The binder covered a surface of bacterial molybdenum cofactor biosynthesis protein B where helices ran alongside the edge of a β-sheet and a short, charged loop. Proline, alanine and methionine gave the helical part a nonpolar character, while lysines, arginines and acidic residues lay around it. The binder was a nanobody of 125 residues, numbered here sequentially rather than by an antibody scheme.

Target sequence: MKAGILTVSDRSSRGERKDASGPALRAWLTERGVNAVRIEVVPDEEDRISDVLRKWADEEGFEIILTTGGTGVSPRDVTPDATRKVVERTIPGFGERMRYRSLEKTPTAIVSRAVAGVRKTSLIINLPGSPKGAMENLEAVWDAVPHTVAKIKGDPSDCATA

Starting binder sequence: DVQLVESGGGLVQAGGSLRLSCAASGFTVSEWSMYWGRQAPGKGREWVSGIFGETGHYAYASSVKGRFTISRDNAKNTLYLQMNNLKPEDTALYYCAKDNHDGMTYGEDKPGYYWGQGTQVTVSS

Predicted structure:
């Protein structure tokens, strides 16, 4: 399984803050047997985010693409907008599960605009910008991820519901 | 120059404790994501624990959770691994590592990690 982690952060993209969320997600994935992981950082700019998501899905063969950051309601929080522009289908259950679990911990999770969707054979999931939030949200949905990736690729063993 | 020097390894009986140290130079430990990894004879390198950036959030491999504690001392620029209730399967060469991800890279101009030389931990049954 090949994963890309895209950290969306103005401050990290300018070198003003070391990215902690990308490394945390990579460590989390590595423990679960996902060892082919790339991390990149972009500013909170819709076209920059969408360009990387397209490249990773269309050209680089990433099966899982995780974004961290830019999922709230501030003017520079545009990651879900960039993601919706890129994906061919959304999967509402991922965002719903992540918000449900985060709301158990804090009412401010209600402002999360995180989405998940499919582009070609890639599953794209938006995660919060903090290392803790990103790992917790990914954990909330991870049991569904290998199955979803297999279905996206057309694996008939996962389509046998009898 | 980035340098990482591990110490504190040794021979210990099962159920015992050790505290590993990783003295760092050439960078500020509290600004970077830092890890402990280990390599048992004949096996690949296994991630053990990490502490992530200035925020200091930490995580553990499932095999060591509840037994190992990662920490850092900013005044000494040193990373620690407190290992309690040691088991024979914890026997390995333990390395600390610095994540080289700085948020500015679009290519592979630098190694992904710097690793120390390691310190041997041997747990007898």
């Amino acid at each position: 399984m090949k994963a890309g982690i895209l950290t969306v952060s103005d401050r990290s993209s300018r070198g003003e803050r070391k990215d902690a969320s990308g490394p945390a997600l990579r460590a989390w994935l590595t423990e679960r047997g996902v060892n082919a992981v790339r991390i990149e950082v972009v500013p909170d700019e819709e076209d920059r985010i969408s360009d990387v998501l397209r490249k990773w899905a269309d050209e680089e063969g990433f099966e899982i693409i995780l974004t961290t950051g830019g999922t709230g309601v501030s003017p520079r929080d545009v990651t879900p907008d960039a993601t919706r522009k890129v994906v061919e289908r959304t999967i509402p259950g991922f965002g719903e599960r992540m918000r449900y679990r985060s709301l158990e911990k804090t009412p401010t999770a209600i402002v999360s605009r995180a989405v998940a969707g499919v582009r070609k054979t890639s599953l794209i999931i938006n995660l919060p910008g903090s290392p803790k939030g990103a790992m917790e949200n990914l954990e909330a949905v991870w049991d569904a991820v290998p199955h979803t990736v297999a279905k996206i690729k057309g694996d008939p063993s996962d389509c046998a519901t009898a | 120059d980035v340098q990482l020097v591990e110490s504190g390894g040794g021979l210990v009986q099962a159920g015992g404790s050790l505290r590993l140290s990783c003295a760092a130079s050439g960078f500020t430990v509290s600004e970077w994501s830092m890890y402990w990894g280990r390599q048992a004879p004949g096996k690949g390198r296994e991630w053990v624990s990490g502490i992530f950036g200035e925020t200091g959030h930490y995580a553990y491999a499932s095999s060591v959770k509840g037994r190992f504690t990662i920490s850092r001392d900013n005044a000494k620029n040193t990373l620690y691994l407190q290992m309690n209730n040691l088991k024979p399967e914890d026997t390995a060469l333990y390395y600390c590592a610095k994540d080289n991800h700085d948020g500015m890279t679009y290519g592979e101009d630098k190694p992904g990690y710097y690793w120390g030389q390691g310190t041997q931990v041997t747990v007898s049954s």

All structures and binding changes were computational predictions, not measurements. Each candidate was built on the running best and compared with it.

## Candidate 1: position 104

Lysine was put in place of Met104, a CDR3 residue that lay against the target's Arg14 and Gly15. The variant showed greatly improved predicted binding and became the running best. Lys104 only grazed Gly15, but the binder's Phe52 gained packing on target Pro131 and Met135, and its His57 gained a hydrogen bond to the target's Lys132 backbone. A flexible, polar side chain may have let the whole binder settle better.

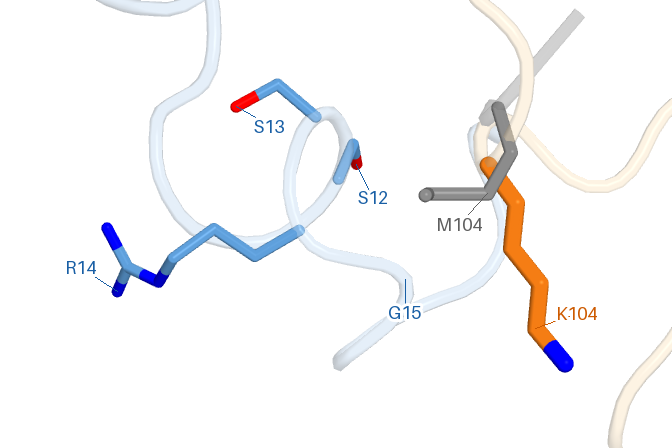
Lysine (orange) in place of Met104 (gray), with target residues Ser12 to Gly15 in blue. In every panel, a dashed line is a polar contact in that particular model; only those that persist from model to model count as bonds in the text.

## Candidate 2: position 107

Aspartate stood in place of Gly107, a CDR3 residue with no lasting target contact. Carrying it, the binder formed a weaker predicted interaction than the running best. Aspartate found no steady partner either, so the contacts did not explain the loss.

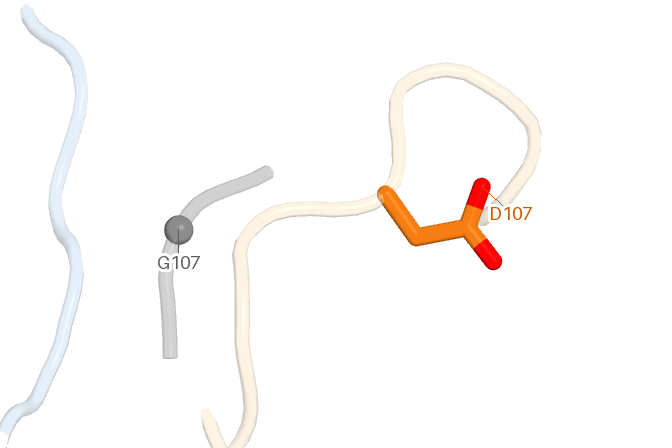
Aspartate in place of Gly107, with the earlier binder laid onto the new pose.

## Candidate 3: positions 101 and 102

Tyrosines went in place of His101 and Asp102 in CDR3. His101 had hydrogen-bonded to target Asp19 and packed against Asp19, Pro23 and Ile39, while Asp102 had rested on target Lys18. What the pair did to predicted binding was reduce it sharply. No reliable bound arrangement emerged, and this candidate alone could not assign the blame.

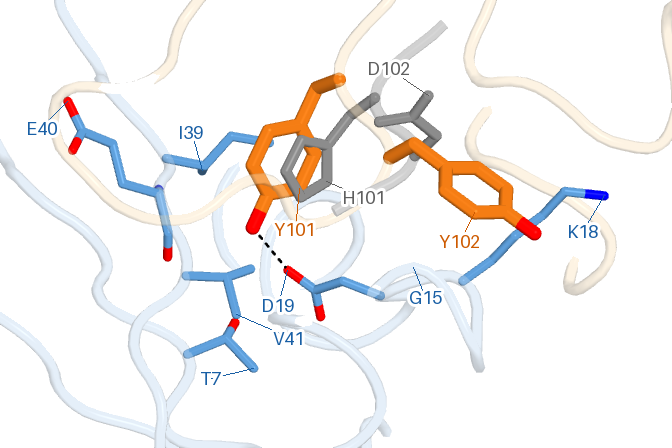
Tyrosines in place of His101 and Asp102, near target Lys18, Asp19 and Ile39.

## Candidate 4: position 102

Tyrosine in place of Asp102, the neighbor of target Lys18, was next tried alone. The variant showed greatly reduced predicted binding and could not be placed with confidence. This substitution was therefore damaging by itself, perhaps because a small acid suited the positive lysine better than a bulky ring did.

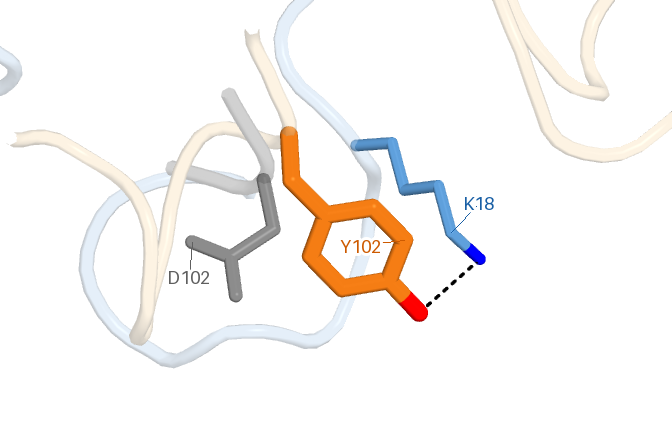
Tyrosine in place of Asp102, beside target Lys18.

## Candidate 5: position 52

Tyrosine was set in place of Phe52 in CDR2, whose ring covered the target's Pro23, Ala24, Ala27, Pro131 and Met135. With it, the modelled interaction was far weaker than that of the running best. The binder's position became uncertain, and a likely reason was the cost of burying a hydroxyl group in a nonpolar patch.

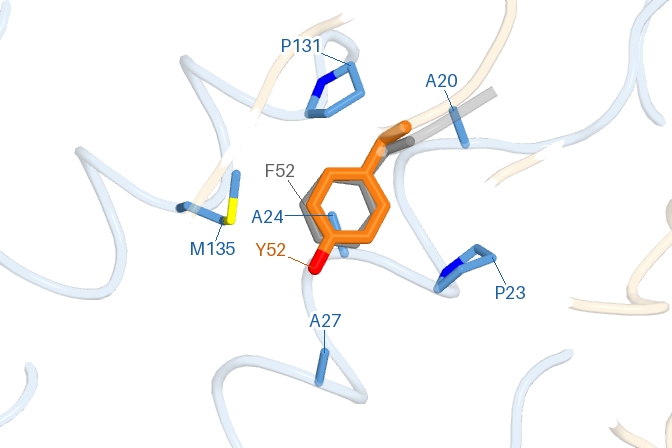
Tyrosine in place of Phe52, among target Pro23, Ala24, Ala27, Pro131 and Met135.

## Candidate 6: position 33

Histidine went in place of Ser33, a CDR1 residue touching target Pro23. Its effect was to reduce computed binding severely. No dependable complex was obtained, possibly because an imidazole ring needed more room than the target helix allowed.

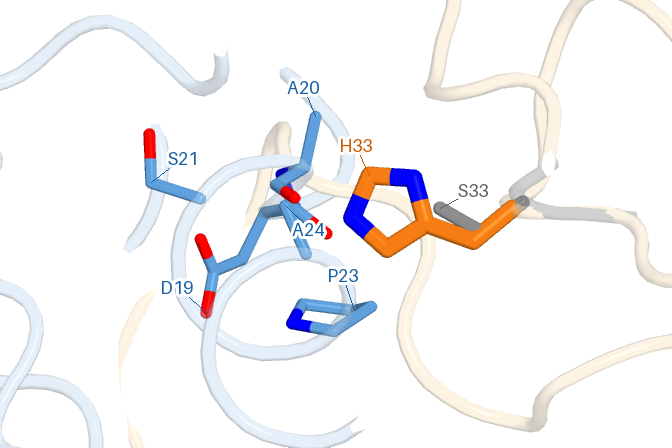
Histidine in place of Ser33, laid onto the earlier pose near target Ala20, Pro23 and Ala24.

## Candidate 7: position 32

Alanine stood in place of Trp32, which reached from CDR1 to target Lys18. The variant showed reduced predicted binding. Ala32 made no steady contact, and although the binder's Tyr35 gained packing on target Ala27, its Asp102 left Lys18 and its His57 lost the backbone hydrogen bond. The broad indole had probably supported the lysine's hydrocarbon stem.

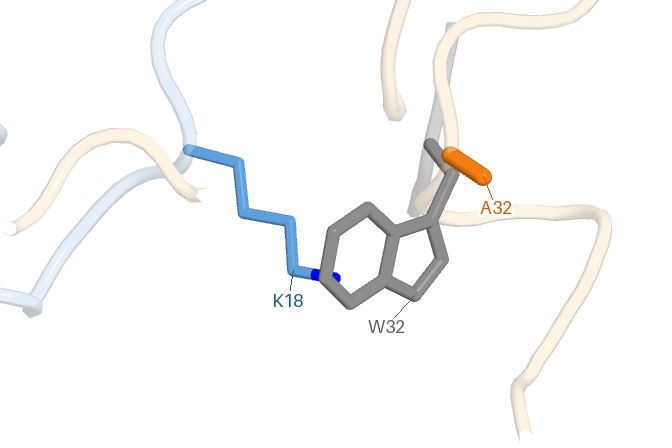
Alanine in place of Trp32, with target Lys18.

## Candidate 8: position 107

Leucine was put in place of Gly107, which had no steady partner on the target. Carrying leucine, the binder formed a much weaker predicted interaction than the running best. With no trustworthy pose to inspect, crowding near the target's strand was only a possible explanation.

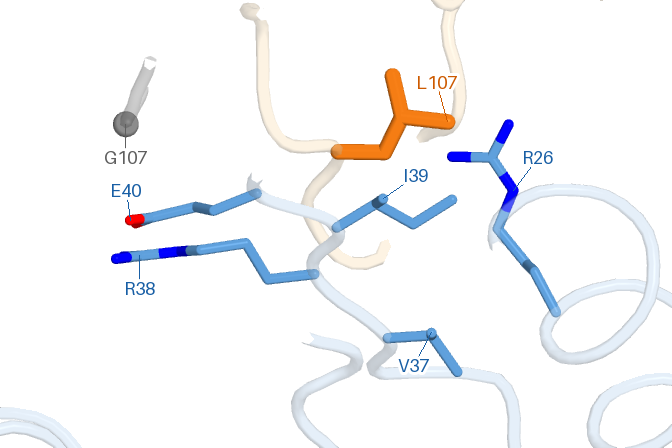
Leucine in place of Gly107, laid onto the earlier pose near target Val37, Arg38 and Ile39.

## Candidate 9: position 103

Serine went in place of Gly103 in CDR3, which brushed the target's Ser12, Ser13, Asp19 and Val41. What this did to modelled binding was lower it greatly, leaving the binder without a well-defined placement. The loop may have needed glycine's small size or its unusual backbone freedom here.

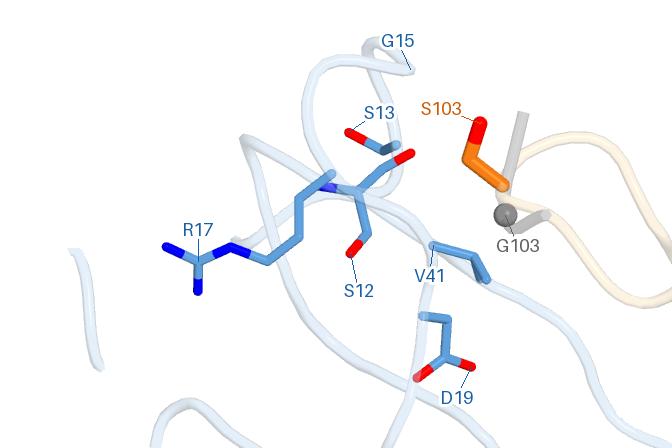
Serine in place of Gly103, among target Ser12, Ser13, Asp19 and Val41.

## Candidate 10: position 32

Glutamate was tried in place of Trp32, whose ring lay on target Lys18. The variant showed much poorer predicted binding. Glu32 still touched Lys18 and the binder's Tyr106 gained packing on target Arg26, but the same His57 and Asp102 contacts vanished as with alanine. An opposite charge apparently could not replace the aromatic surface.

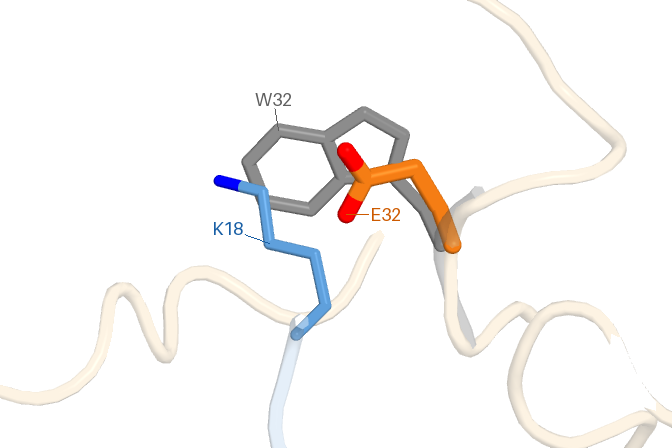
Glutamate in place of Trp32, with target Lys18.

## Candidate 11: positions 99 and 110

CDR3 received glutamate in place of Asp99 and glycine in place of Lys110. Asp99 had touched target Pro23 and formed a salt bridge with Arg26, whereas Lys110 had no lasting contact. With both, the predicted interaction was far weaker, and no pose was reliable. The longer acid may have misaligned the bridge, or glycine may have loosened the loop.

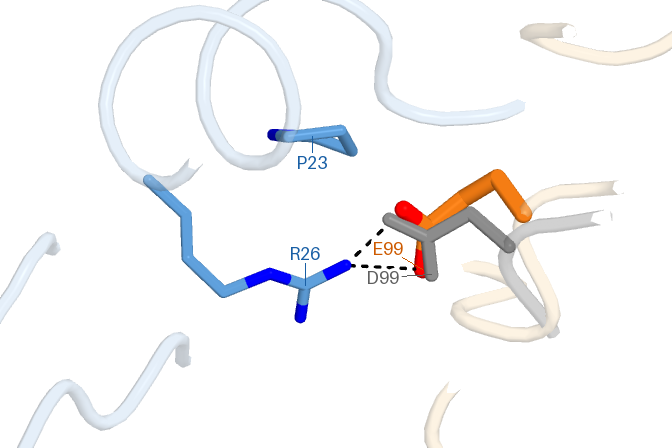
Glutamate in place of Asp99, near target Pro23 and Arg26.

## Candidate 12: positions 57 and 101

Aspartate went in place of His57 in CDR2, and tyrosine in place of His101. His57 had contacted target Pro131 and Lys132, and His101 target Asp19, Pro23 and Ile39. The pair's effect was to improve predicted binding, and both were carried forward.

Asp57 kept the Pro131 packing and the hydrogen bond to the Lys132 backbone, while Tyr101 kept all of histidine's contacts. The binder's Tyr106 gained packing on target Arg26, Val37 and Ile39, although its Ser33, Asp99 and Asp102 lost packing. An acid near lysine or a larger ring on proline and isoleucine could have helped, but neither was isolated.

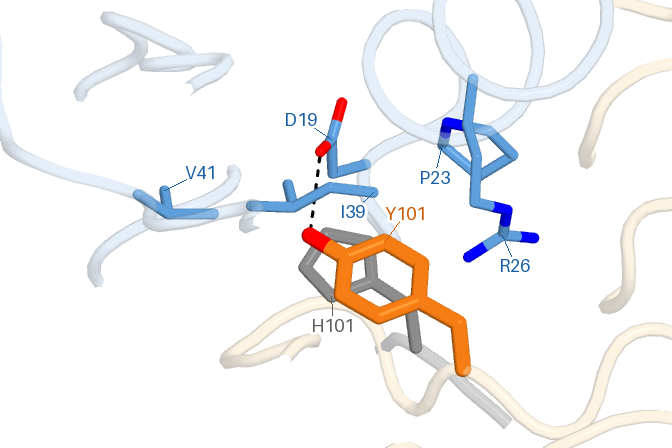
Tyrosine in place of His101, with target Asp19, Pro23 and Ile39.

## Candidate 13: positions 31 and 102

Phenylalanine stood in place of the binder's Glu31 in CDR1, and tryptophan in place of Asp102. Both acids had lightly touched target Lys18. The variant showed greatly reduced predicted binding and no credible pose. Removing negative charge around the lysine was a plausible cause, consistent with the earlier tyrosine at 102.

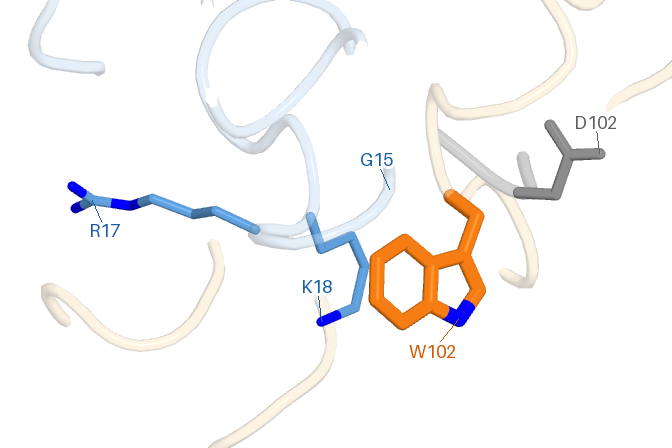
Tryptophan in place of Asp102, near target Gly15, Arg17 and Lys18.

## Candidate 14: position 58

Threonine was set in place of Tyr58, a CDR2 residue that skimmed target Met135. Carrying it, the binder formed a stronger predicted interaction and became the running best. Thr58 also only skimmed Met135. Elsewhere, the binder's Lys104 gained a backbone-to-backbone hydrogen bond with target Val41 and its Tyr113 packed against target Arg26, while its Trp47 left target Glu31. The benefit therefore seemed indirect.

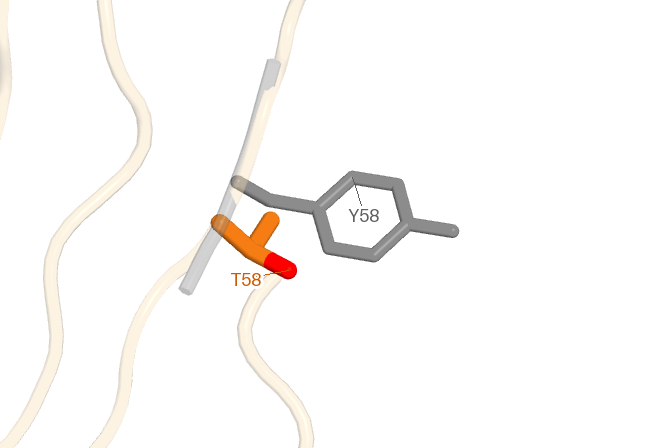
Threonine in place of Tyr58, with no target residue near enough to be drawn.

## Candidate 15: positions 57 and 104

Phenylalanine went in place of Asp57, and tyrosine in place of Lys104. Asp57 had engaged target Pro131 and Lys132, and Lys104 had hydrogen-bonded to the target backbone at Ser13 and Val41. What the pair did to computed binding was reduce it steeply.

Phe57 lay against target Pro131, Lys132 and Met135, and Tyr104 against target Ser12, Gly15, Arg17 and Lys18. Both positions lost their hydrogen bonds, and neither this packing nor a new backbone bond from binder Gly103 to target Asp19 appeared to compensate.

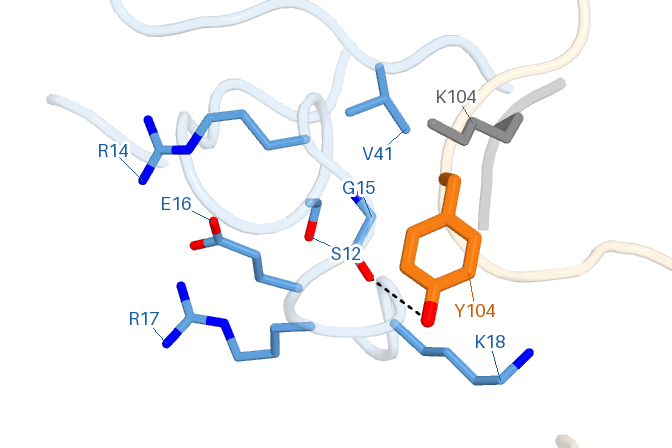
Tyrosine in place of Lys104, near target Ser12, Gly15, Arg17 and Lys18.

## Candidate 16: position 104

Tyrosine in place of Lys104, the partner of target Ser13 and Val41, was then tried alone. The variant showed far weaker predicted binding. Tyr104 bonded instead to the target's Gly15 backbone, the binder shifted, and its Tyr35 and Tyr113 lost their hydrogen bonds to target Arg26. The rigid ring probably could not fit where lysine had without displacing the binder.

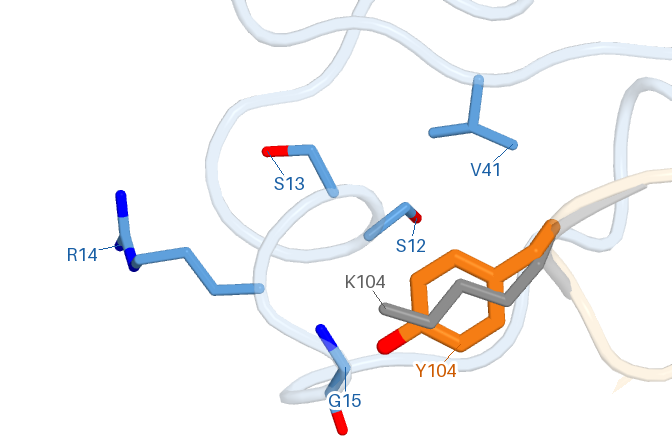
Tyrosine in place of Lys104, with target Ser13, Gly15 and Val41.

## Candidate 17: positions 107 and 112

CDR3 received threonine in place of Gly107, which by now grazed target Val37, and proline in place of Gly112, which had no steady contact. With both, the binder formed a stronger predicted interaction and became the running best.

Thr107 lightly touched target Val37 and Arg38, and Pro112 brushed target Arg26. The binder's Glu108 gained a salt bridge to target Lys2 and packing on Ala36 and Val37, although its Tyr35 and Tyr113 lost their bonds to Arg26. Replacing the glycines may have stiffened the loop and presented Glu108 to the sheet, but the share of each substitution was unknown.

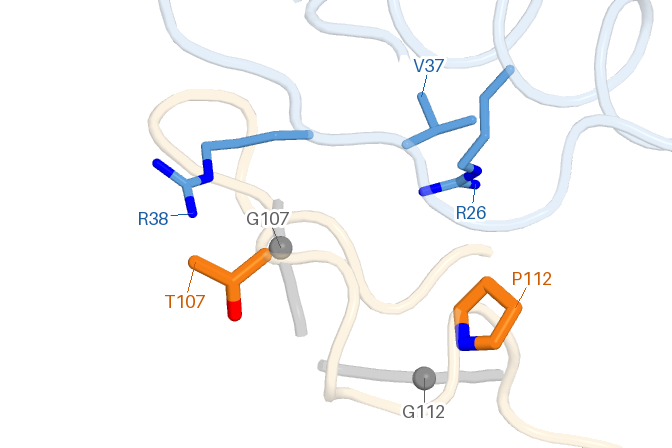
Threonine in place of Gly107 and proline in place of Gly112, near target Arg26, Val37 and Arg38.

## Candidate 18: positions 35 and 59

Methionine went in place of Tyr35 in CDR1, and valine in place of Ala59 in CDR2. Tyr35 had skimmed target Pro23, Arg26 and Ala27, and Ala59 had rested on target Met135. Their effect was a large fall in predicted binding. Met35 made no steady contact and Val59 stayed on Met135, while the binder's Phe52 lost target Ala27 and Met135 and its Trp32 lost target Lys18. Either substitution might have disturbed the seating of Phe52.

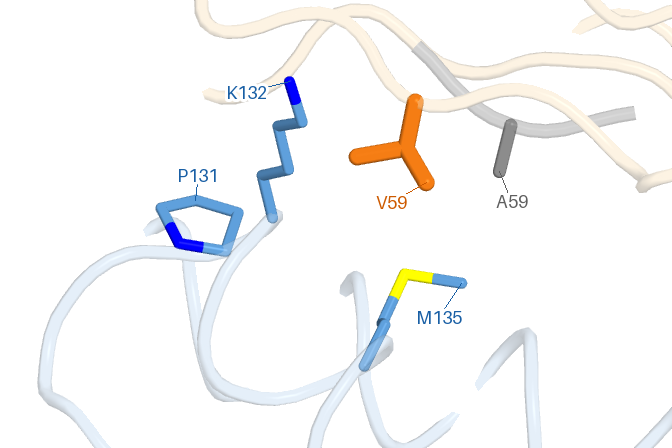
Valine in place of Ala59, near target Pro131, Lys132 and Met135.

## What the target favored

Candidate 17 was the best overall, with a confidently modelled interface and far better predicted binding than the start. It carried the substitutions to Asp57, Thr58, Tyr101, Lys104, Thr107 and Pro112.

Final binder sequence: DVQLVESGGGLVQAGGSLRLSCAASGFTVSEWSMYWGRQAPGKGREWVSGIFGETGDTAYASSVKGRFTISRDNAKNTLYLQMNNLKPEDTALYYCAKDNYDGKTYTEDKPPYYWGQGTQVTVSS

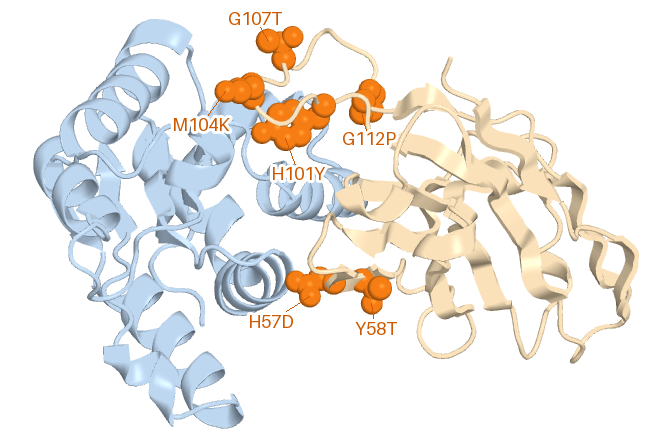
The final complex, with the target pale blue, the binder pale orange and side chains differing from the start as orange spheres.

On the target's helices, the predictions favored a nonpolar ring at binder position 52, flanked by Ala59 and framework Trp47. They also favored tryptophan at 32 against target Lys18, and a hydrogen-bonding ring at 101 spanning target Asp19, Pro23 and Ile39. Binder acids suited the basic surroundings, with Asp99 bridging to target Arg26, Glu108 bridging to target Lys2 and Arg38, and Asp57 bonding to the target's Lys132 backbone. Along the sheet, the favored CDR3 paired the backbones of Lys104 and Tyr106 with target Val41 and Ile39, and carried Thr107 and Pro112 together.

The predictions disfavored a hydroxyl on the ring at 52, larger residues at 33 and 103, aromatics at 102 and 104, and aspartate or leucine at 107. Overall, they favored keeping the nonpolar center closely fitted and the surrounding hydrogen bonds and charges matched, rather than adding bulk at the rim.